Target, RNA polymerase sigma-70 factor from Chitinophaga caeni (possibly a single domain): MPMLKIPHNEKKLLFRLSAGDPGAFRTVFETYWDHVYGAALALVKSPAVAEDIAQDIFTQLWERRANLPGIQNFKAYLYTLAKNRILDRFRHLSTQQQYRKHIYNYMNECDTERVDELAEARDIQRILENAIQSLPPQQQRAFKLSRFNGLNHDEIAQAMGVSKVTIKSYIVQAISTLRKVLAKQPVPFWLPLFLLQKFL

Starting binder, a 119-residue nanobody: EVQLVESGGGVVQPGGSLRLSCAASGSISNFLQRAWYRQAPGKQRELVALIDSNGNTISADSVKGRFTISRVNAKDTVYLQMNSLRPEDTALYYCYMFRMRRGKLDFYWGQGTLVTVSS

Folding the sequences together gives this model.
Amino acid sequence: MPMLKIPHNEKKLLFRLSAGDPGAFRTVFETYWDHVYGAALALVKSPAVAEDIAQDIFTQLWERRANLPGIQNFKAYLYTLAKNRILDRFRHLSTQQQYRKHIYNYMNECDTERVDELAEARDIQRILENAIQSLPPQQQRAFKLSRFNGLNHDEIAQAMGVSKVTIKSYIVQAISTLRKVLAKQPVPFWLPLFLLQKFL
Amino acid sequence: EVQLVESGGGVVQPGGSLRLSCAASGSISNFLQRAWYRQAPGKQRELVALIDSNGNTISADSVKGRFTISRVNAKDTVYLQMNSLRPEDTALYYCYMFRMRRGKLDFYWGQGTLVTVSS
Repeated sequence: MPMLKIPHNEKKLLFRLSAGDPGAFRTVFETYWDHVYGAALALVKSPAVAEDIAQDIFTQLWERRANLPGIQNFKAYLYTLAKNRILDRFRHLSTQQQYRKHIYNYMNECDTERVDELAEARDIQRILENAIQSLPPQQQRAFKLSRFNGLNHDEIAQAMGVSKVTIKSYIVQAISTLRKVLAKQPVPFWLPLFLLQKFL
Repeated sequence: EVQLVESGGGVVQPGGSLRLSCAASGSISNFLQRAWYRQAPGKQRELVALIDSNGNTISADSVKGRFTISRVNAKDTVYLQMNSLRPEDTALYYCYMFRMRRGKLDFYWGQGTLVTVSS
């Protein structure tokens, strides 16, 4: 899904919002709700919990609205707020330790200051595809079997003639490489999470 | 599903006082904003005062020092205390609230209560 861009009259919108204008809040809410909700859902995989997280983020945006006129980059502000709230709530959720480690590593590497210069989705997909092609051959094969064929580690191990421990190592290394490549791109923090979540 | 009912409007002399009440038919604790707006004849509706969920208030410059918004959550009621009333305060006063619920914004308006400041 392409990122929605807000025109440079953003300053007027933020001034209206800081004054408590409900129409301004509606505009911001409608512009960003699906993105914030989608990021939360990608992490917690529960629609009800994701709704609670997204609602909390927009509640905090509303409560902190007095600070908005001084903000030069609203998208970066909102995404930093969302990142912090999602991480805070994520710490209190029961989930697999490997998945939590992967998410924390990515979120800590993400540069939210670059979010306002978003690359086109087509470019990011091409960068991801090129990074996959540059993986060491056995890592690339294990990754593709997981992604395209939906095989679990036992099935991949059987298909490739190696141990399950070796497959786990290949997948971990591949994801680490892809995460590092995507973290360098000017994209919203949830887009790489969404692209990679299917492999965990 | 929340209904807002204003009361307390009336005719008053310049310099007088009125207290407007807005009773909600349900809990207002989850609302993000509670506000009073007004619309004078021939003019656009304008914000008078608001109070957020944390108790912070904002008032229009034209009423600062004269009008005070407050709330009593236990009564699901918002008040506007209007002091030192002037003829230019003559308007239909509306109670307004909104909340976020299930990924939607719900907006509620009362039908209004008329305030007339006339000698």

The site is mostly helical. It includes the target's nonpolar P22, F25, F29, F58 and W62, the polar Q55 and T59, and the charged R26, E51, E63 and R65. Numbering runs sequentially along each chain rather than by an antibody scheme, and every change is in the binder. All structures and outcomes are computed predictions, untested by experiment.

## Mutant 1

The binder bearing I58->N/R101->Y is predicted to outperform the starting design. In CDR2, I58 grazes target S18, A19 and R65, while N58 makes no lasting contact. In CDR3, either side chain at 101 only brushes target Q55. The contacts do not explain the gain. Both changes are carried forward.

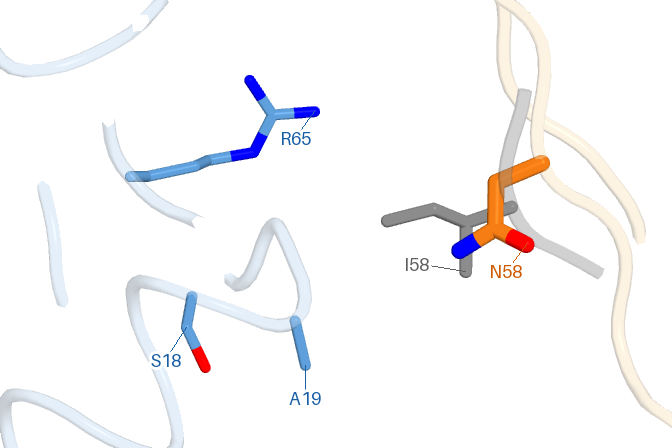
I58->N beside target S18, A19 and R65, with the old side chain gray, the new one orange and target residues blue. These views use one predicted model apiece and draw its polar contacts as dashes; the text counts only contacts that most of the models share.

## Mutant 2

With D52->G/R102->Y in place, the binder is predicted to fall far below the best design so far, and no reliable pose emerges. Glycine cannot make the salt bridge from binder D52 to target R65, whereas R102 only skims target E51 and Q55. Losing the bridge is a plausible cause, though it is not isolated.

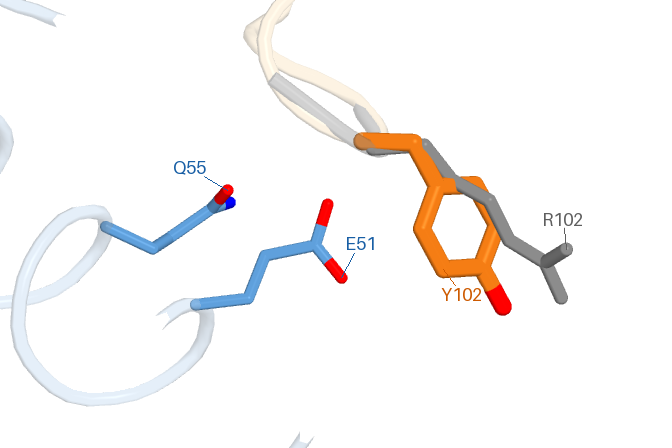
R102->Y with target E51 and Q55.

## Mutant 3

The M100->L/F107->D variant is predicted to bind more avidly than the best design so far. L100 retains methionine's packing on target F29 and Q55, but not on F58 and T59. F107 lies against target P22 and R26, while D107 just reaches R26. Binder G103 also loses a backbone hydrogen bond to target E51. Contact shrinks, so the gain may reflect placing an acid near an arginine. Both changes are kept.

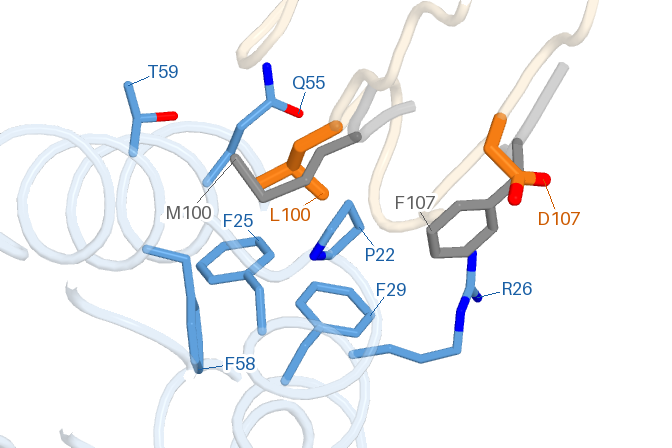
M100->L/F107->D with target P22, F25, R26, F29, Q55, F58 and T59.

## Mutant 4

If L100->R/Y101->R were made, binding would be expected to suffer severely relative to the best design so far. The binder can no longer be placed with confidence. R101 merely restores the starting residue, so suspicion falls on R100, which puts a charge where leucine rests on the ring of target F29.

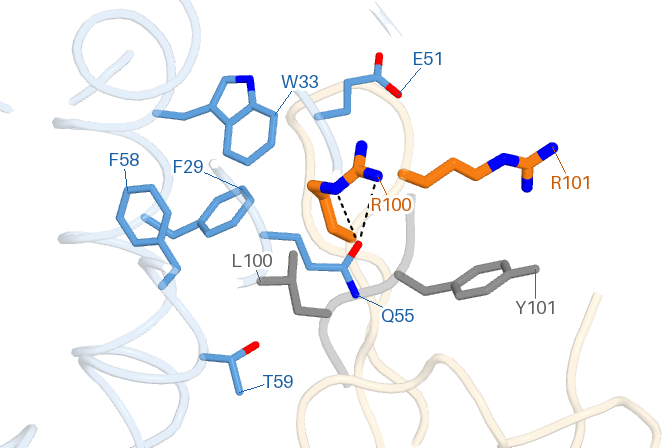
L100->R/Y101->R with target F29, W33, E51, Q55, F58 and T59.

## Mutant 5

G103->V/L105->V/D107->S is predicted to give a worse binder than the best design so far. V103 packs against target W33 and E51, which glycine only grazes. V105 keeps leucine's partners, target F25, R26 and F29, and both its backbone and S107 hydrogen-bond to R26. These additions may not repay the lost negative charge and a lost backbone bond from binder R102 to target Q55.

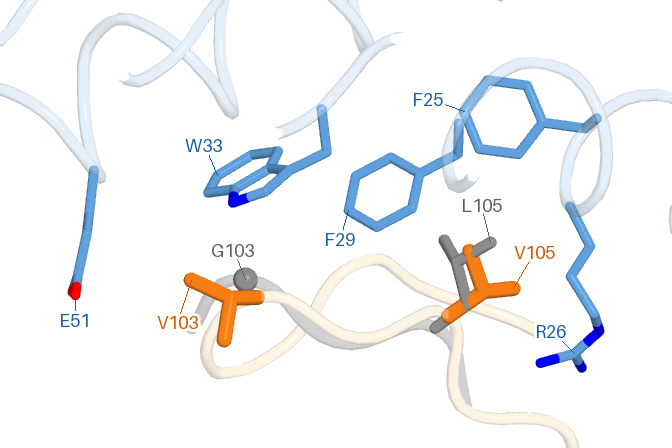
L105->V and G103->V with target F25, R26, F29, W33 and E51.

## Mutant 6

In the prediction, N30->G/Q33->A/L100->I seems to improve on the best design so far. Position 30 of CDR1 stays out of steady contact. A33 gives up glutamine's hydrogen bond to the target G20 backbone but still meets W62, and I100 adds target F58 to leucine's contacts. Binder L50, D52 and N58 gain packing on target W62, R65 and A19, respectively, perhaps because the smaller alanine lets CDR2 approach. All three changes are carried forward.

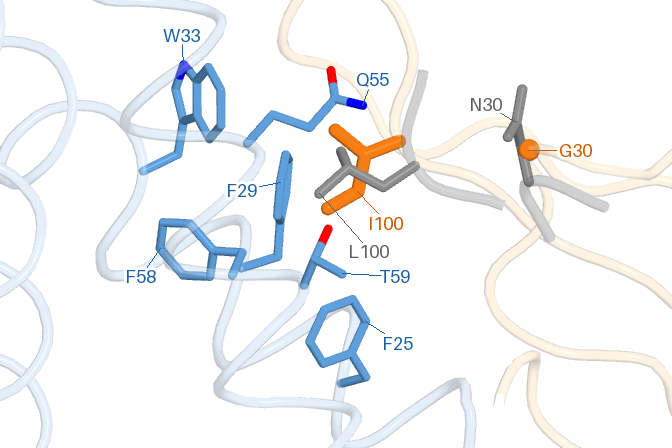
L100->I and N30->G, shown with target F25, F29, W33, Q55, F58 and T59.

## Mutant 7

The binder bearing N54->R/N56->S is predicted to perform like the best design so far. In CDR2, R54 lies against target E63, which asparagine barely reaches, while S56 keeps only a faint contact with target R65. The added packing brings no evident net benefit, and neither change is kept.

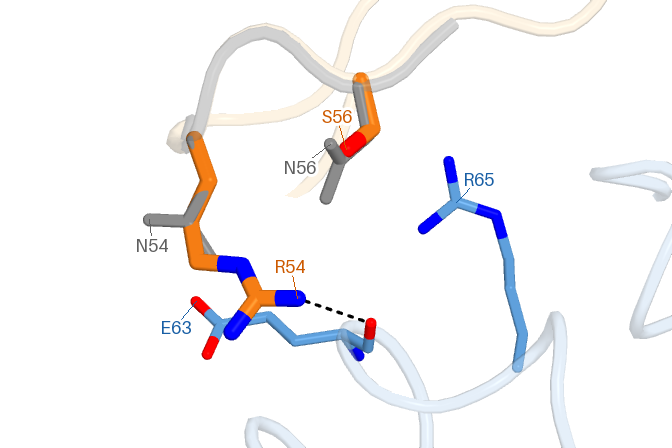
N54->R/N56->S with target E63 and R65.

## Mutant 8

With F31->E/I100->L in place, the binder is expected to match the best design so far. Neither residue at 31 engages the target steadily. L100 loses target F58, while the backbones of binder L100 and R102 gain hydrogen bonds to target Q55. Either aliphatic side chain appears to suit position 100, and I100 stays.

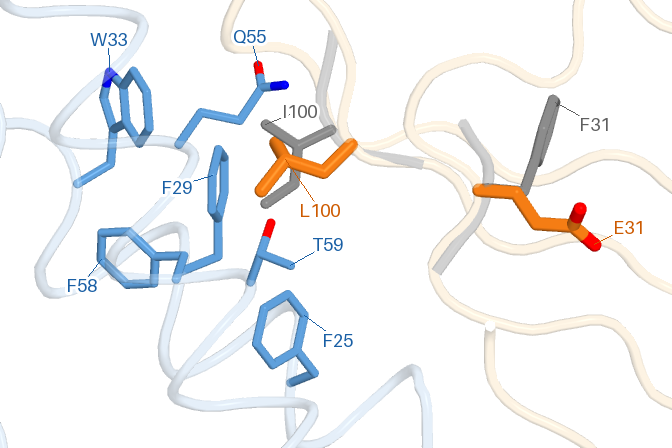
I100->L and F31->E, shown with target F25, F29, W33, Q55, F58 and T59.

## Mutant 9

The F98->I/R102->H/G103->L variant is predicted to bind far less avidly than the best design so far. F98 spans target P22, F25 and W62, but I98 reaches only P22. H102, like arginine, grazes target E51, and L103 adds packing on target W33, Y37 and E51. Binder D52, N58 and I100 each lose some packing. Poorer filling at 98, or bulk replacing the flexible glycine, could be responsible.

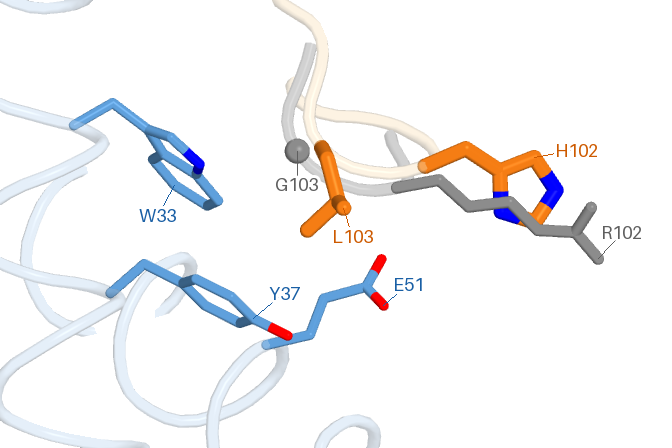
G103->L and R102->H with target W33, Y37 and E51.

## Mutant 10

If L50->F/N54->Y/N56->Y were made, binding would be expected to weaken relative to the best design so far. F50 trades leucine's contact with target W62 for A19 and G20. Y54 meets target E63, while Y56 finds no steady partner. Binder N58 loses A19 and G20, and D52 loses packing on target R65, suggesting that the larger rings displace CDR2.

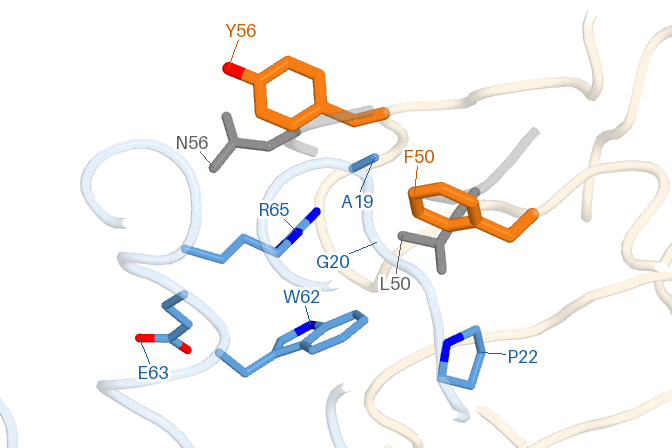
L50->F and N56->Y with target A19, G20, P22, W62, E63 and R65.

## Mutant 11

As modelled, L50->S/D52->V/R102->K is a step down from the best design so far. S50 loses target W62, and V52 packs there instead of forming the salt bridge to target R65. K102 remains peripheral. Binder A33 and N58 also lose packing. Valine apparently cannot make up for both the missing leucine and the missing charge pair.

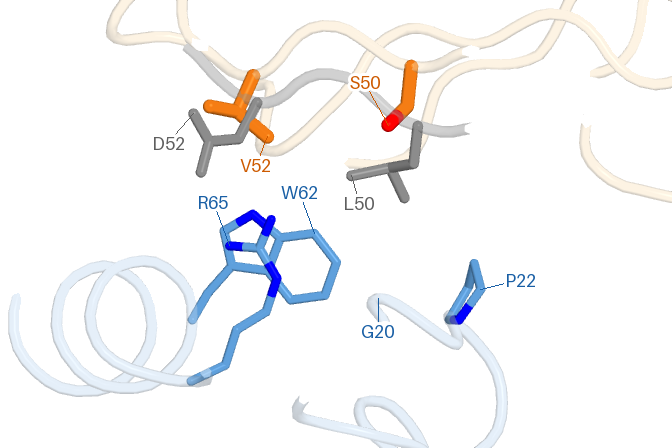
D52->V and L50->S with target G20, P22, W62 and R65.

## Mutant 12

N54->R/F98->L/K104->R seems neutral for predicted binding against the best design so far, and is not kept. R54 forms a salt bridge with target E63, and position 104 still only brushes target F29. L98 loses target F25 but holds P22 and W62. Since I98 loses W62 too, that contact may matter more, although the accompanying changes differ.

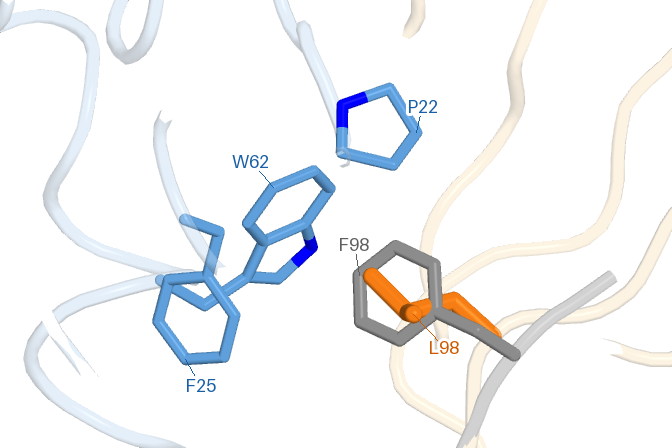
F98->L with target P22, F25 and W62.

## Mutant 13

The binder bearing N54->R/D106->T is predicted to perform on a par with the best design so far, which stays unchanged. R54 again pairs with target E63, position 106 has no steady contact either way, and binder I100 slips off target F58. An exposed salt bridge may yield little because water already stabilizes both charges.

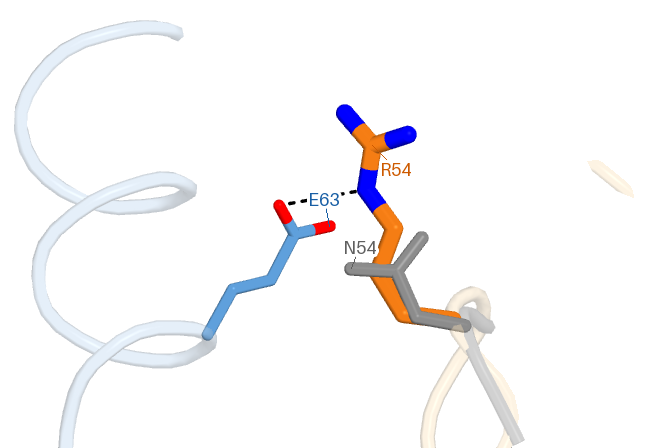
N54->R with target E63.

## Mutant 14

With L50->Y/Y96->F/F98->W in place, the binder is expected to underperform the best design so far by a wide margin. Y50 leaves target W62 to pack against and hydrogen-bond with R65. F96 keeps target P22, and W98 keeps P22, F25 and W62. However, binder L32 loses packing on W62, D52 on R65 and N58 on target A19. The enlarged side chains at 50 and 98 may crowd out their neighbors.

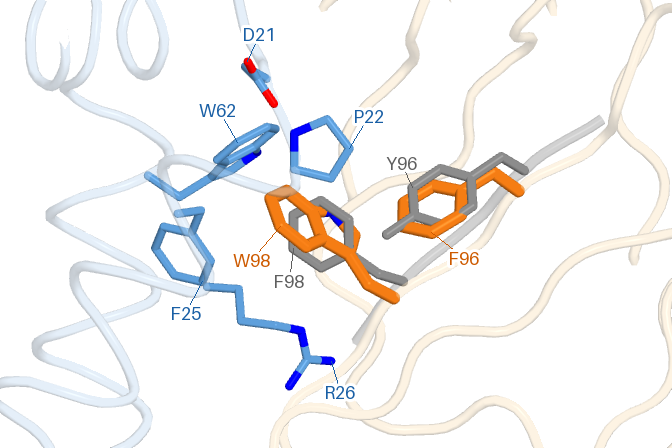
F98->W and Y96->F with target D21, P22, F25, R26 and W62.

## Mutant 15

The I100->D/L105->V variant is predicted to bind less avidly than the best design so far. D100 loses target F58 and sets a charge against F29, though its backbone gains a hydrogen bond to target Q55. V105 keeps leucine's contacts. Charge in a nonpolar patch is a likely cost, but valine, also present in mutant 5, may contribute.

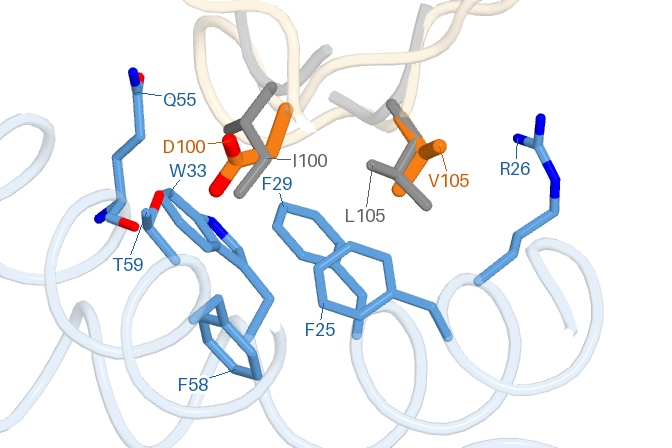
I100->D/L105->V with target F25, R26, F29, W33, Q55, F58 and T59.

## Mutant 16

If S29->D/N54->R were made, predicted binding would remain level with the best design so far. Position 29 makes no steady contact before or after. R54 bridges to target E63, while binder D52 loses packing on target R65 and I100 exchanges target F58 for W33. Neither change is retained.

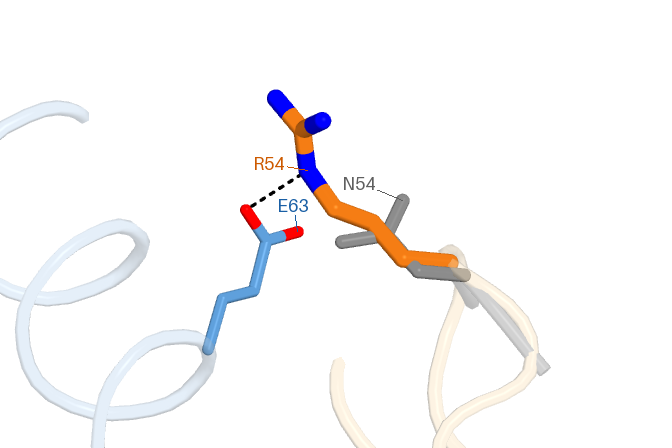
N54->R beside target E63.

## Mutant 17

L32->R/N56->E is expected to yield a poorer binder than the best design so far. L32 packs on target F25, T59 and W62, with a backbone hydrogen bond to W62, whereas R32 keeps only T59. E56 merely grazes target E63, a like charge, and binder D52 and N58 lose packing. Replacing a leucine that sits against two aromatic rings is the likelier cause.

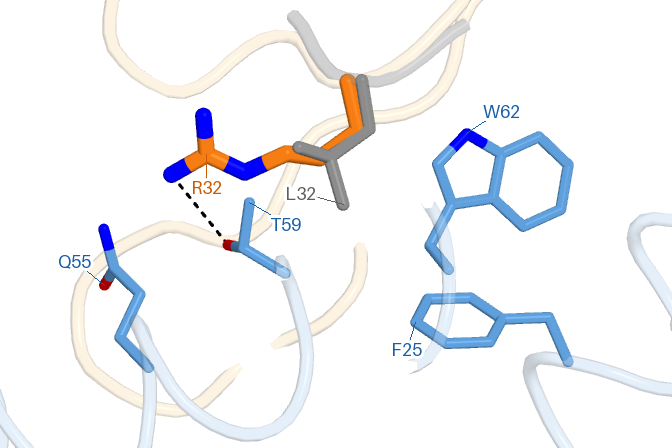
L32->R with target F25, Q55, T59 and W62.

## Final design

Mutant 6 is the best design overall: EVQLVESGGGVVQPGGSLRLSCAASGSISGFLARAWYRQAPGKQRELVALIDSNGNTNSADSVKGRFTISRVNAKDTVYLQMNSLRPEDTALYYCYMFRIYRGKLDDYWGQGTLVTVSS

It carries N30->G/Q33->A/I58->N/M100->I/R101->Y/F107->D and is predicted to bind far better than the start, with moderate confidence in the modelled interface. Here binder D107 forms a salt bridge with target R26, and N58 hydrogen-bonds to target R65 and the S18 backbone.

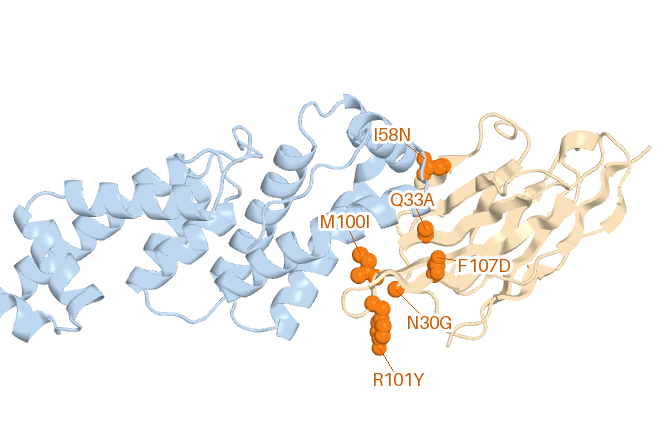
The final complex, with the target pale blue, the binder pale orange and side chains differing from the start as orange spheres.

The predictions favor a closely fitted nonpolar core, though changes were always tested in groups. Binder L32, A33 and L50 cover target W62. Phenylalanine or leucine at 98 spans target P22 and W62, with Y96 also on P22. Isoleucine or leucine at 100 and leucine at 105 cover target F29. Around this core, the favored designs have aspartates at 52 and 107 facing target R65 and R26, and S53 bonding to target E63.

Arginine at binder position 54 brings no net predicted gain, while 29, 31 and 106 appear tolerant. The predictions argue against charges at 32 or 100, aromatic rings at 50, tryptophan or isoleucine at 98, valine at 105, bulk in place of G103, and loss of the acid at 52.